The target is ribosome-binding factor A from Mycoplasmatota.

Target sequence: MPKISIQKKESYYHQLIAQIINENLSEKFEVSVTAVKLSNDGSHLRVYFSFLKNDKKSLEYLENAKGFIKHKLAQQSTTYKVPELHFELDTVAKEVEKIDKLIKKIHQNDKKENQ

Starting nanobody, numbered sequentially along the chain: QVQLQESGGGVVGPGGSLRLACAFSGRLDNLKIIAWFRQTPGEERDFVAAITISGRDTSYGDFVEGRFTITRDNAKNTVNLQMNFLKPEDTADYYCAAIFVYSPRVLSIYWGQGTQVTVSS

Co-folded model of the target and the binder:
């Protein structure tokens, strides 16, 4: 039961953080939130990112925006406390790049070719 | 809030076949792609196959070499991976991934628990 509750909270934070980045920060870079891990006591949240380009610079940008992200999370969270955020670079980032072509097809170019 | 359940893993001899299934449910807003990855201990996850939610477009990892087919069952919210001509090198944990596309620049990836495929020589 505690594990199920942790997984549901992880999914909630995963979606909310992705939405906050999309709505407020996405003009600066291309990013995937590849995993979210909440500590067992709910006090620490590790957020793993993969970037299309400039991994080090992009992670630094998110680190500098952490306060803003935490503030937005607090405004939209159903909990009384926002966990401490830890941003990490996903070490499997290259595999995310392999789906990029399919994402581009979703955005219309391949529809025209298939006609 | 998305929920993924993999099934279909098992043990098979070389040249055999297995069919993996990934059932997805829950909150599906912005879900655009279901994919399969695999992982052996001590290695990074390898891309296996992906399909758009519409079922129209697919992509495969290079090592697949035409042996695997990914399909979508629209009626059941299930994506299947048919794996034929299996080799010992295909032995791995296979993970379903749900890929949410909020914009061309921002994605989220949710992972299932995995299902073991073992091809014994």
């Amino acid at each position: 039961m505690p594990k199920i509750s942790i997984q549901k909270k992880e999914s909630y934070y995963h979606q909310l953080i992705a939405q906050i980045i999309n709505e407020n920060l996405s003009e600066k870079f291309e990013v995937s939130v590849t995993a979210v891990k909440l500590s067992n006591d709910g006090s620490h949240l590790r957020v793993y990112f993969s970037f299309l380009k400039n991994d080090k610079k992009s992670l630094e940008y998110l680190e500098n925006a952490k306060g803003f992200i935490k503030h937005k999370l607090a405004q939209q969270s159903t909990t009384y406390k926002v966990p401490e955020l830890h941003f990490e670079l996903d070490t499997v980032a290259k595999e995310v790049e392999k789906i990029d072509k399919l994402i581009k097809k979703i955005h219309q170019n391949d529809k025209k070719e298939n006609q | 809030q998305v929920q993924l359940q993999e099934s279909g893993g098992g043990v098979v001899g070389p040249g055999g076949s297995l069919r993996l299934a990934c059932a997805f449910s829950g909150r599906l807003d912005n879900l655009k792609i279901i994919a399969w990855f695999r992982q052996t201990p001590g290695e990074e996850r390898d891309f296996v196959a992906a399909i758009t939610i519409s079922g129209r477009d697919t992509s495969y990892g290079d090592f697949v070499e035409g042996r695997f087919t990914i399909t979508r069952d629209n009626a059941k919210n299930t994506v299947n991976l048919q794996m034929n001509f299996l080799k010992p090198e295909d032995t791995a944990d296979y993970y379903c991934a749900a890929i949410f596309v909020y914009s061309p620049r921002v994605l989220s990836i949710y992972w299932g628990q995995g299902t073991q495929v073992t091809v014994s020589s």

All structures and binding outcomes described here are computed predictions, not measurements.

## Variant 1

The binder's aspartate 57 changes to serine and tyrosine 102 to histidine. Asp57, in CDR2, grazes target Leu102 and Lys105, while Tyr102, in CDR3, rests against target Ala18, Gln19 and Asn22. Of the starting design and this variant, the better predicted binder is the starting design. The variant cannot be placed reliably, perhaps because histidine covers less of the target helix.

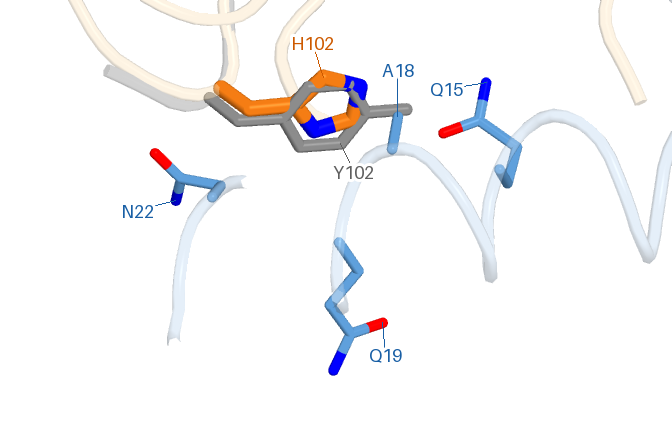
Tyrosine 102 to histidine near target Ala18, Gln19 and Asn22, with the old side chain gray, the new one orange and target residues blue. Only one of the repeated predictions is pictured each time, with dashes for its possible hydrogen bonds; the text follows the consensus of the predictions, so the two can differ.

## Variant 2

The substitutions are isoleucine 51 to threonine, proline 104 to aspartate, serine 108 to glutamine and isoleucine 109 to leucine. Ile51 has no stable contact, Pro104 meets target His107, and Ser108 meets His14. Ile109 pairs its backbone with target Val33 and touches Thr34 and Val96. The combination reduces predicted affinity. No dependable binding geometry emerges, and no single substitution can be blamed.

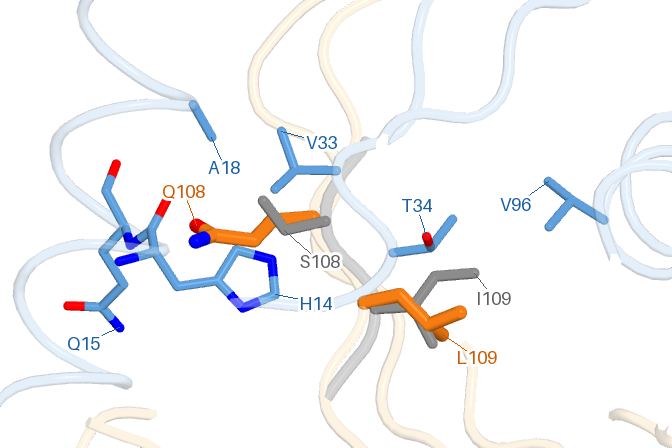
Isoleucine 109 to leucine and serine 108 to glutamine, overlaid on the earlier pose near target His14, Val33 and Thr34.

## Variant 3

Threonine 58 becomes serine, as does leucine 107. Thr58 brushes target Leu102, while Leu107, in CDR3, forms backbone hydrogen bonds with target Val31 and Val33 and lies against Ser32 and Ile103. The model suggests that affinity is higher than before, and this variant becomes the running best. Ser58 remains peripheral. Ser107 keeps the strand pairing and adds a hydrogen bond to target Ser32, so a small hydroxyl side chain probably suits this polar neighbor. The framework also gains contacts with target Thr91, Val92 and Ala93.

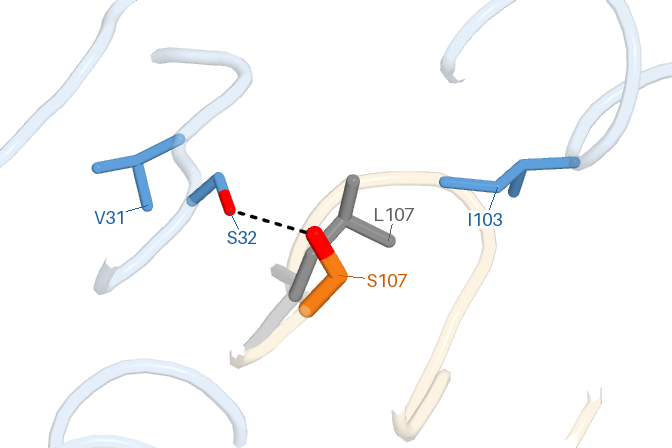
Leucine 107 to serine beside target Val31, Ser32 and Ile103.

## Variant 4

This variant takes valine 106 to tryptophan and isoleucine 109 to glycine. Val106 nestles against target Asn22, Ser26 and Val31, and Ile109 lies along Val33 and Thr34. When both are applied, contact with the target should weaken greatly. The binding mode becomes uncertain. Tryptophan may be too bulky, and flexible glycine may loosen the strand pairing.

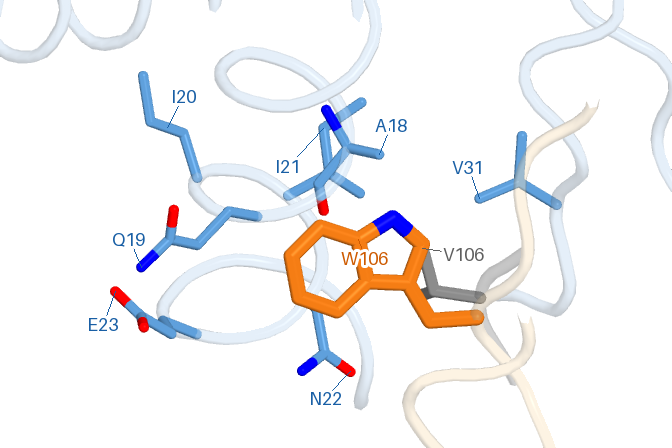
Valine 106 to tryptophan, overlaid on the earlier pose near target Ile21, Asn22 and Val31.

## Variant 5

Alanine 50 changes to serine and serine 103 to alanine. Ala50 skims target Leu102, and Ser103 hydrogen-bonds to target Asn22. This binder is predicted to underperform the running best. Ser50 lightly touches target Ile99 and Leu102, a hydrophobic setting that may disfavor a hydroxyl. Ala103 loses the hydrogen bond, but the contacts do not establish which change matters.

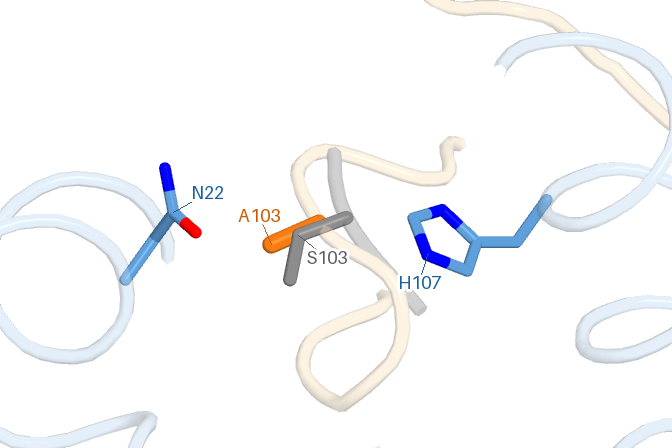
Serine 103 to alanine near target Asn22 and His107.

## Variant 6

Aspartate 57 changes to lysine and isoleucine 99 to glutamine. Asp57 now forms a salt bridge with target Lys105, and the binder's Ile99 meets the target's own Ile99. The pair renders the binder far less potent in the prediction. No reliable complex is found, plausibly because lysine faces a like charge and glutamine brings polarity into a hydrophobic contact.

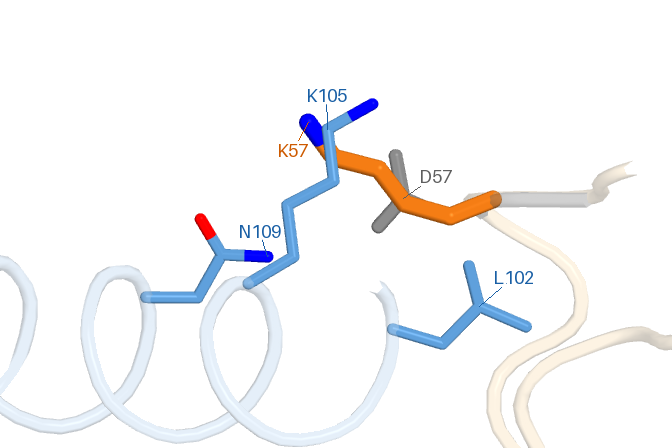
Aspartate 57 to lysine, overlaid on the earlier pose near target Leu102, Lys105 and Asn109.

## Variant 7

The substitutions are tyrosine 102 to threonine and arginine 105 to glycine. Tyr102 covers target Ala18 and Asn22, while Arg105 touches target Ser26 and Glu30 and pairs its backbone with Val31. Of the two designs, the running best is by far the better predicted binder. The variant's placement is unresolved, and removing two large side chains probably strips CDR3 of much contact surface.

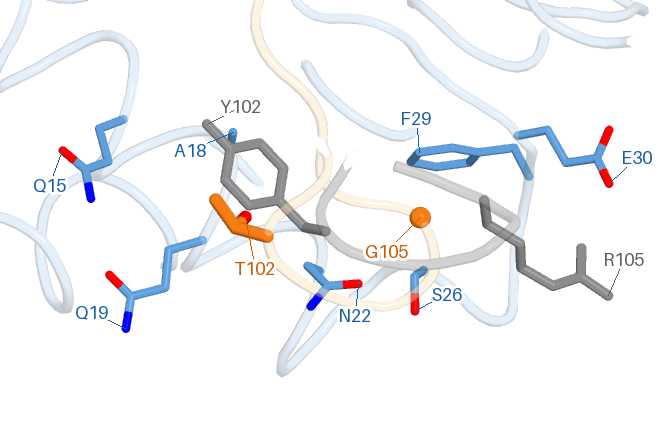
Arginine 105 to glycine and tyrosine 102 to threonine, overlaid on the earlier pose near target Ala18, Asn22, Ser26 and Glu30.

## Variant 8

Arginine 56 becomes glycine and serine 107 becomes threonine. Arg56, in CDR2, forms a salt bridge with target Glu113, and Ser107 bonds to target Val31, Ser32 and Val33. The pair is roughly neutral with respect to predicted affinity and is not retained. Gly56 loses the bridge, while Thr107 preserves serine's bonds, presumably because it too carries a hydroxyl.

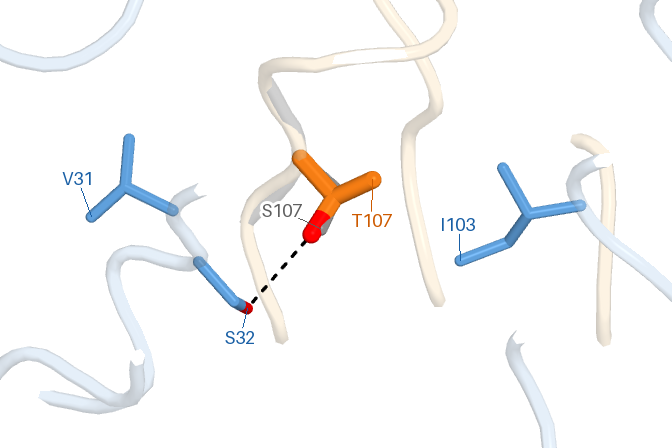
Serine 107 to threonine beside target Val31, Ser32 and Ile103.

## Variant 9

Arginine 56 to glycine, at the bridge to target Glu113, now accompanies serine 58 to threonine, at the edge of target Leu102. The model leaves affinity about where it was, and the running best stands. The bridge again disappears and Thr58 remains marginal. Both positions seem to contribute little, which points to Ser107 as the likelier source of the gain in variant 3.

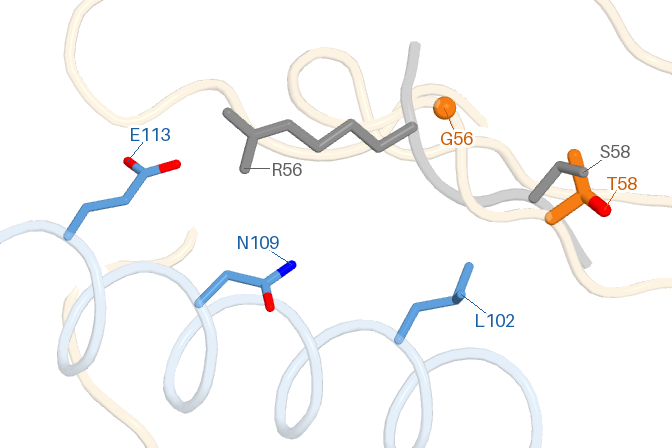
Arginine 56 to glycine and serine 58 to threonine near target Leu102, Asn109 and Glu113.

## Variant 10

Arginine 27 changes to lysine and serine 107 to threonine. Arg27, in CDR1, hydrogen-bonds to target Gln15, and Ser107 to target Ser32. Contact with the target should persist at much the same strength, and neither substitution is kept. Thr107 again reproduces serine's bonds. Lys27 makes no lasting contact, suggesting that the Gln15 bond is dispensable.

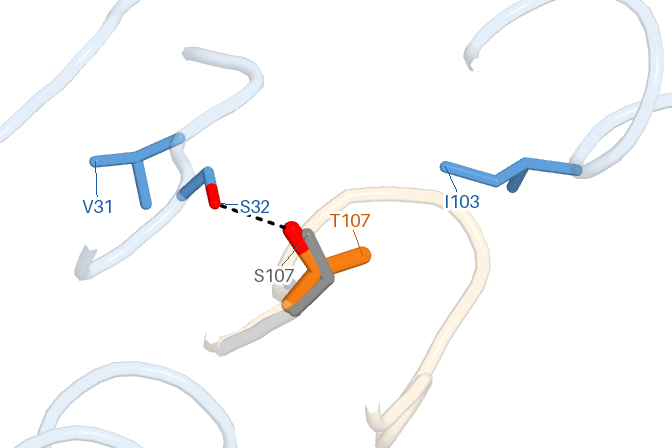
Serine 107 to threonine near target Val31, Ser32 and Ile103.

## Variant 11

In CDR2, threonine 52 becomes serine and isoleucine 53 becomes threonine. Thr52 touches target Ile106, while Ile53 has no consistent partner. This binder is predicted to outbind the running best and replaces it. Local contacts are unchanged and do not explain the gain. Elsewhere, binder Arg45 gains a backbone bond to target Lys94 and Arg56 a salt bridge to Asp110, so the effect may be indirect.

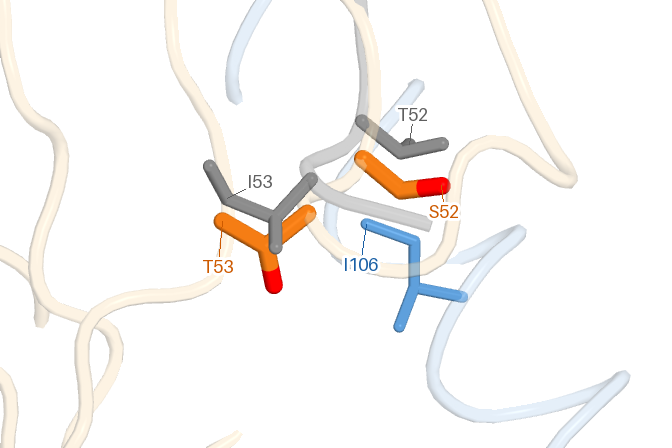
Threonine 52 to serine and isoleucine 53 to threonine near target Ile106.

## Variant 12

The substitutions are leucine 31 to isoleucine, serine 58 to glutamine, serine 103 to glycine and isoleucine 109 to leucine. Leu31 has no steady partner, Ser58 grazes target Leu102, Ser103 bonds to Asn22, and Ile109 lies along Val33 and Thr34. Together they render the binder more potent in the prediction, and all are carried forward. Leu109 keeps the strand pairing and adds a hydrogen bond to target His14 involving the backbone, which may help, although no substitution is isolated. Gly103 gives up the Asn22 bond, which is evidently not essential.

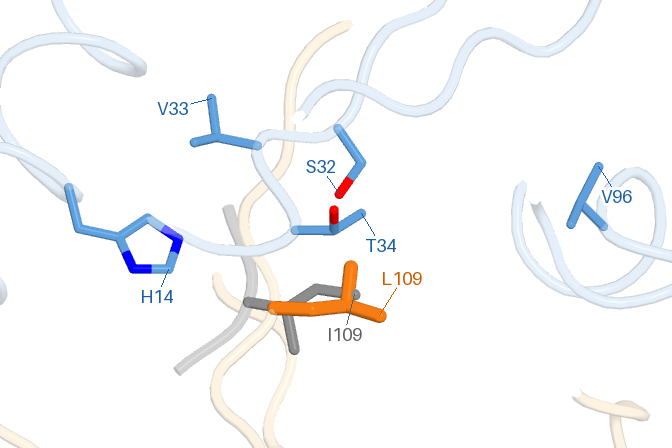
Isoleucine 109 to leucine near target His14, Val33, Thr34 and Val96.

## Variant 13

Arginine 105 changes to tryptophan and valine 106 to methionine. Arg105 now forms a salt bridge with target Glu30, and Val106 sits among target Ala18, Ile21, Asn22 and Val31. Of the two designs, the running best is the much stronger predicted binder. The variant has no trustworthy placement. Tryptophan cannot supply the charge pair, and methionine may overfill valine's niche.

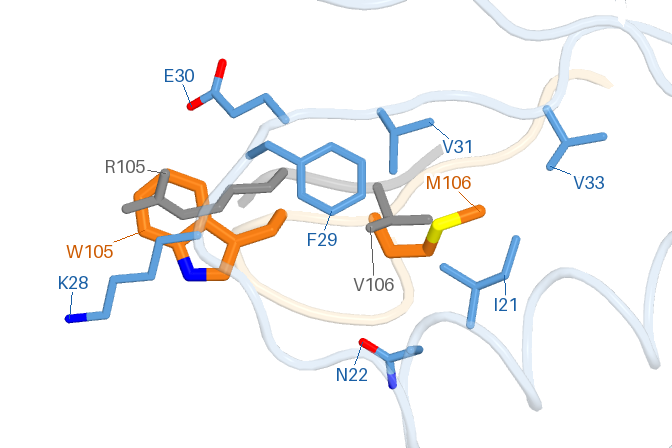
Arginine 105 to tryptophan and valine 106 to methionine near target Ile21, Asn22, Glu30 and Val31.

## Variant 14

Serine 59 becomes glycine and valine 106 becomes phenylalanine. Ser59 lightly contacts target Lys98 and Leu102, while Val106 occupies its niche beside target Ile21 and Val31. The pair sharply reduces predicted affinity. The complex is again poorly defined, consistent with a site too tight for larger residues at 106, though Gly59 may contribute.

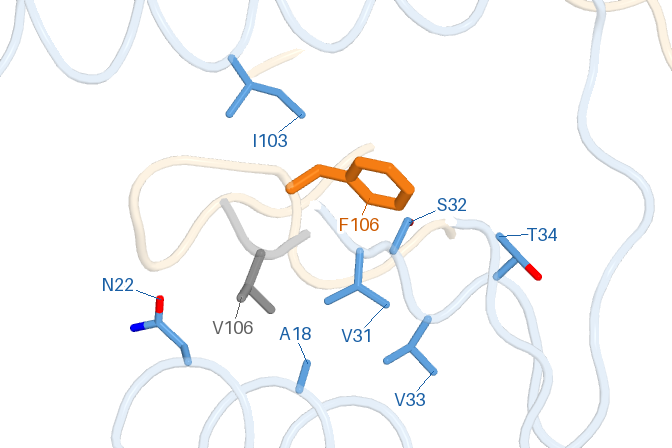
Valine 106 to phenylalanine, overlaid on the earlier pose near target Ala18, Asn22 and Val31.

## Variant 15

Serine 52 changes back to threonine, and phenylalanine 100 to histidine. Ser52 meets target Ile106, and Phe100, in CDR3, only grazes target Gln15. The model puts affinity higher than before, making this the running best. Thr52 retains its contact, His100 has no stable partner, and binder Trp111 regains target Val92. These modest shifts do not clearly account for the improvement.

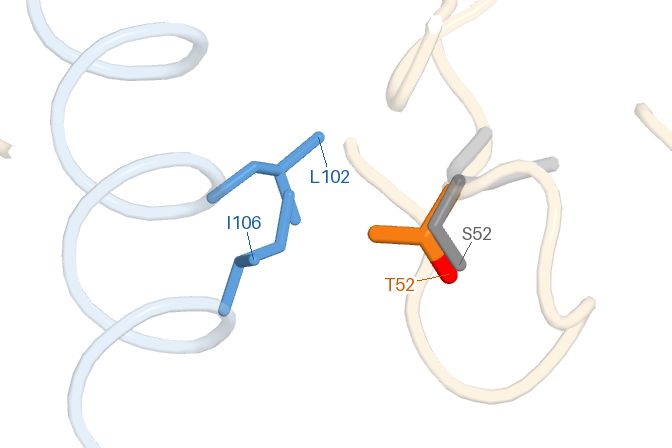
Serine 52 to threonine near target Leu102 and Ile106.

## Variant 16

The substitutions are valine 106 to serine and leucine 109 to arginine. Val106 fills its niche, and Leu109 hydrogen-bonds to target His14 and Val33. With both applied, contact with the target should weaken markedly. Ser106 retains only target Asn22, while Arg109 loses both bonds and merely brushes its neighbors. Serine is probably too small and polar, and arginine may disrupt the strand pairing.

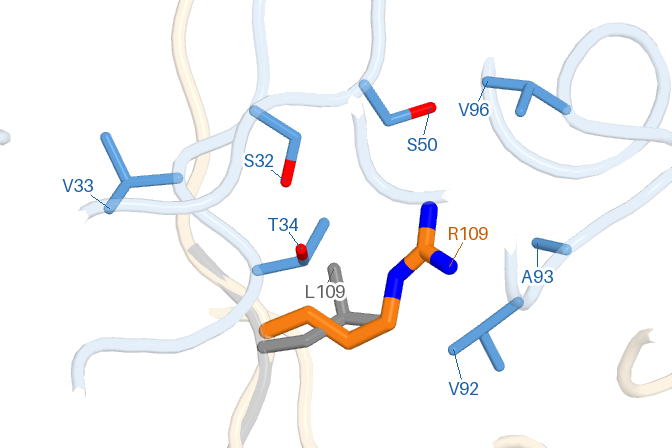
Leucine 109 to arginine near target Ser32, Val33, Thr34 and Val96.

## Variant 17

Arginine 56 changes to histidine and proline 104 to serine. Arg56 now only skims target Asn109 and Glu113, whereas Pro104 rests against target His107. This binder is predicted to fall far short of the running best. Its position cannot be assigned with confidence. Since position 56 tolerates glycine, the likelier cause is the loss of proline, whose ring may hold CDR3 in shape.

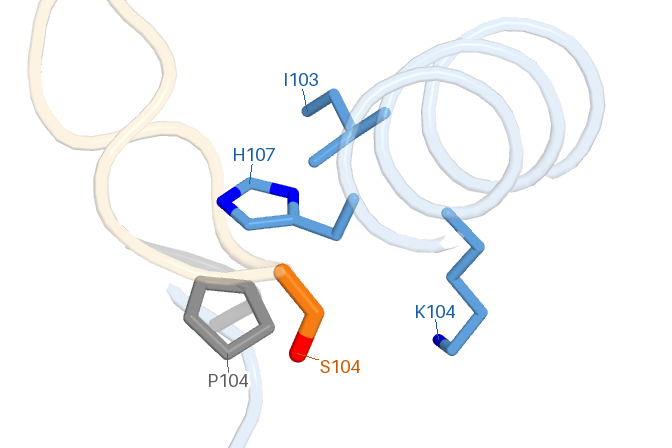
Proline 104 to serine, overlaid on the earlier pose near target Ile103, Lys104 and His107.

## What the target favors

Variant 15 is the best design overall, with a confidently modelled interface and far better predicted binding than the starting nanobody. It differs from the start at Ile31, Thr53, Gln58, His100, Gly103, Ser107 and Leu109.

Final sequence: QVQLQESGGGVVGPGGSLRLACAFSGRLDNIKIIAWFRQTPGEERDFVAAITTSGRDQSYGDFVEGRFTITRDNAKNTVNLQMNFLKPEDTADYYCAAIHVYGPRVSSLYWGQGTQVTVSS

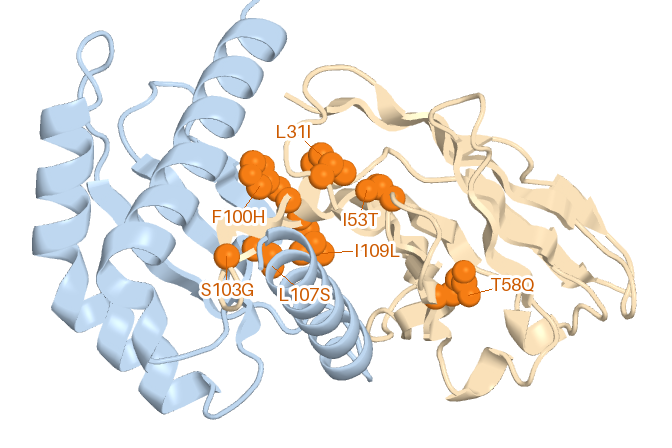
The final complex, with the target pale blue, the binder pale orange and side chains that differ from the start as orange spheres.

The predictions favor a CDR3 whose backbone, at positions 105, 107 and 109, pairs with the target strand at Val31 and Val33. Along it, they favor arginine at 105 facing target Glu30, compact hydrophobic valine at 106, serine or threonine at 107 for target Ser32, and leucine or isoleucine at 109. Tyr102 covers the target helix at Ala18 and Asn22, and Pro104 meets target His107. Binder Ile33, Phe37, Phe47 and Ile99 supply hydrophobic contacts across target Ile99, Leu102, Ile103 and Ile106, while Asp57 complements target Lys105.

Binder positions 27, 56 and 58 appear more permissive. The predictions disfavor larger or polar residues at 106, glycine or arginine at 109, lysine at 57, glutamine at 99, and replacement of Tyr102, Pro104 or Arg105. Because every variant combines substitutions, these individual preferences remain inferences.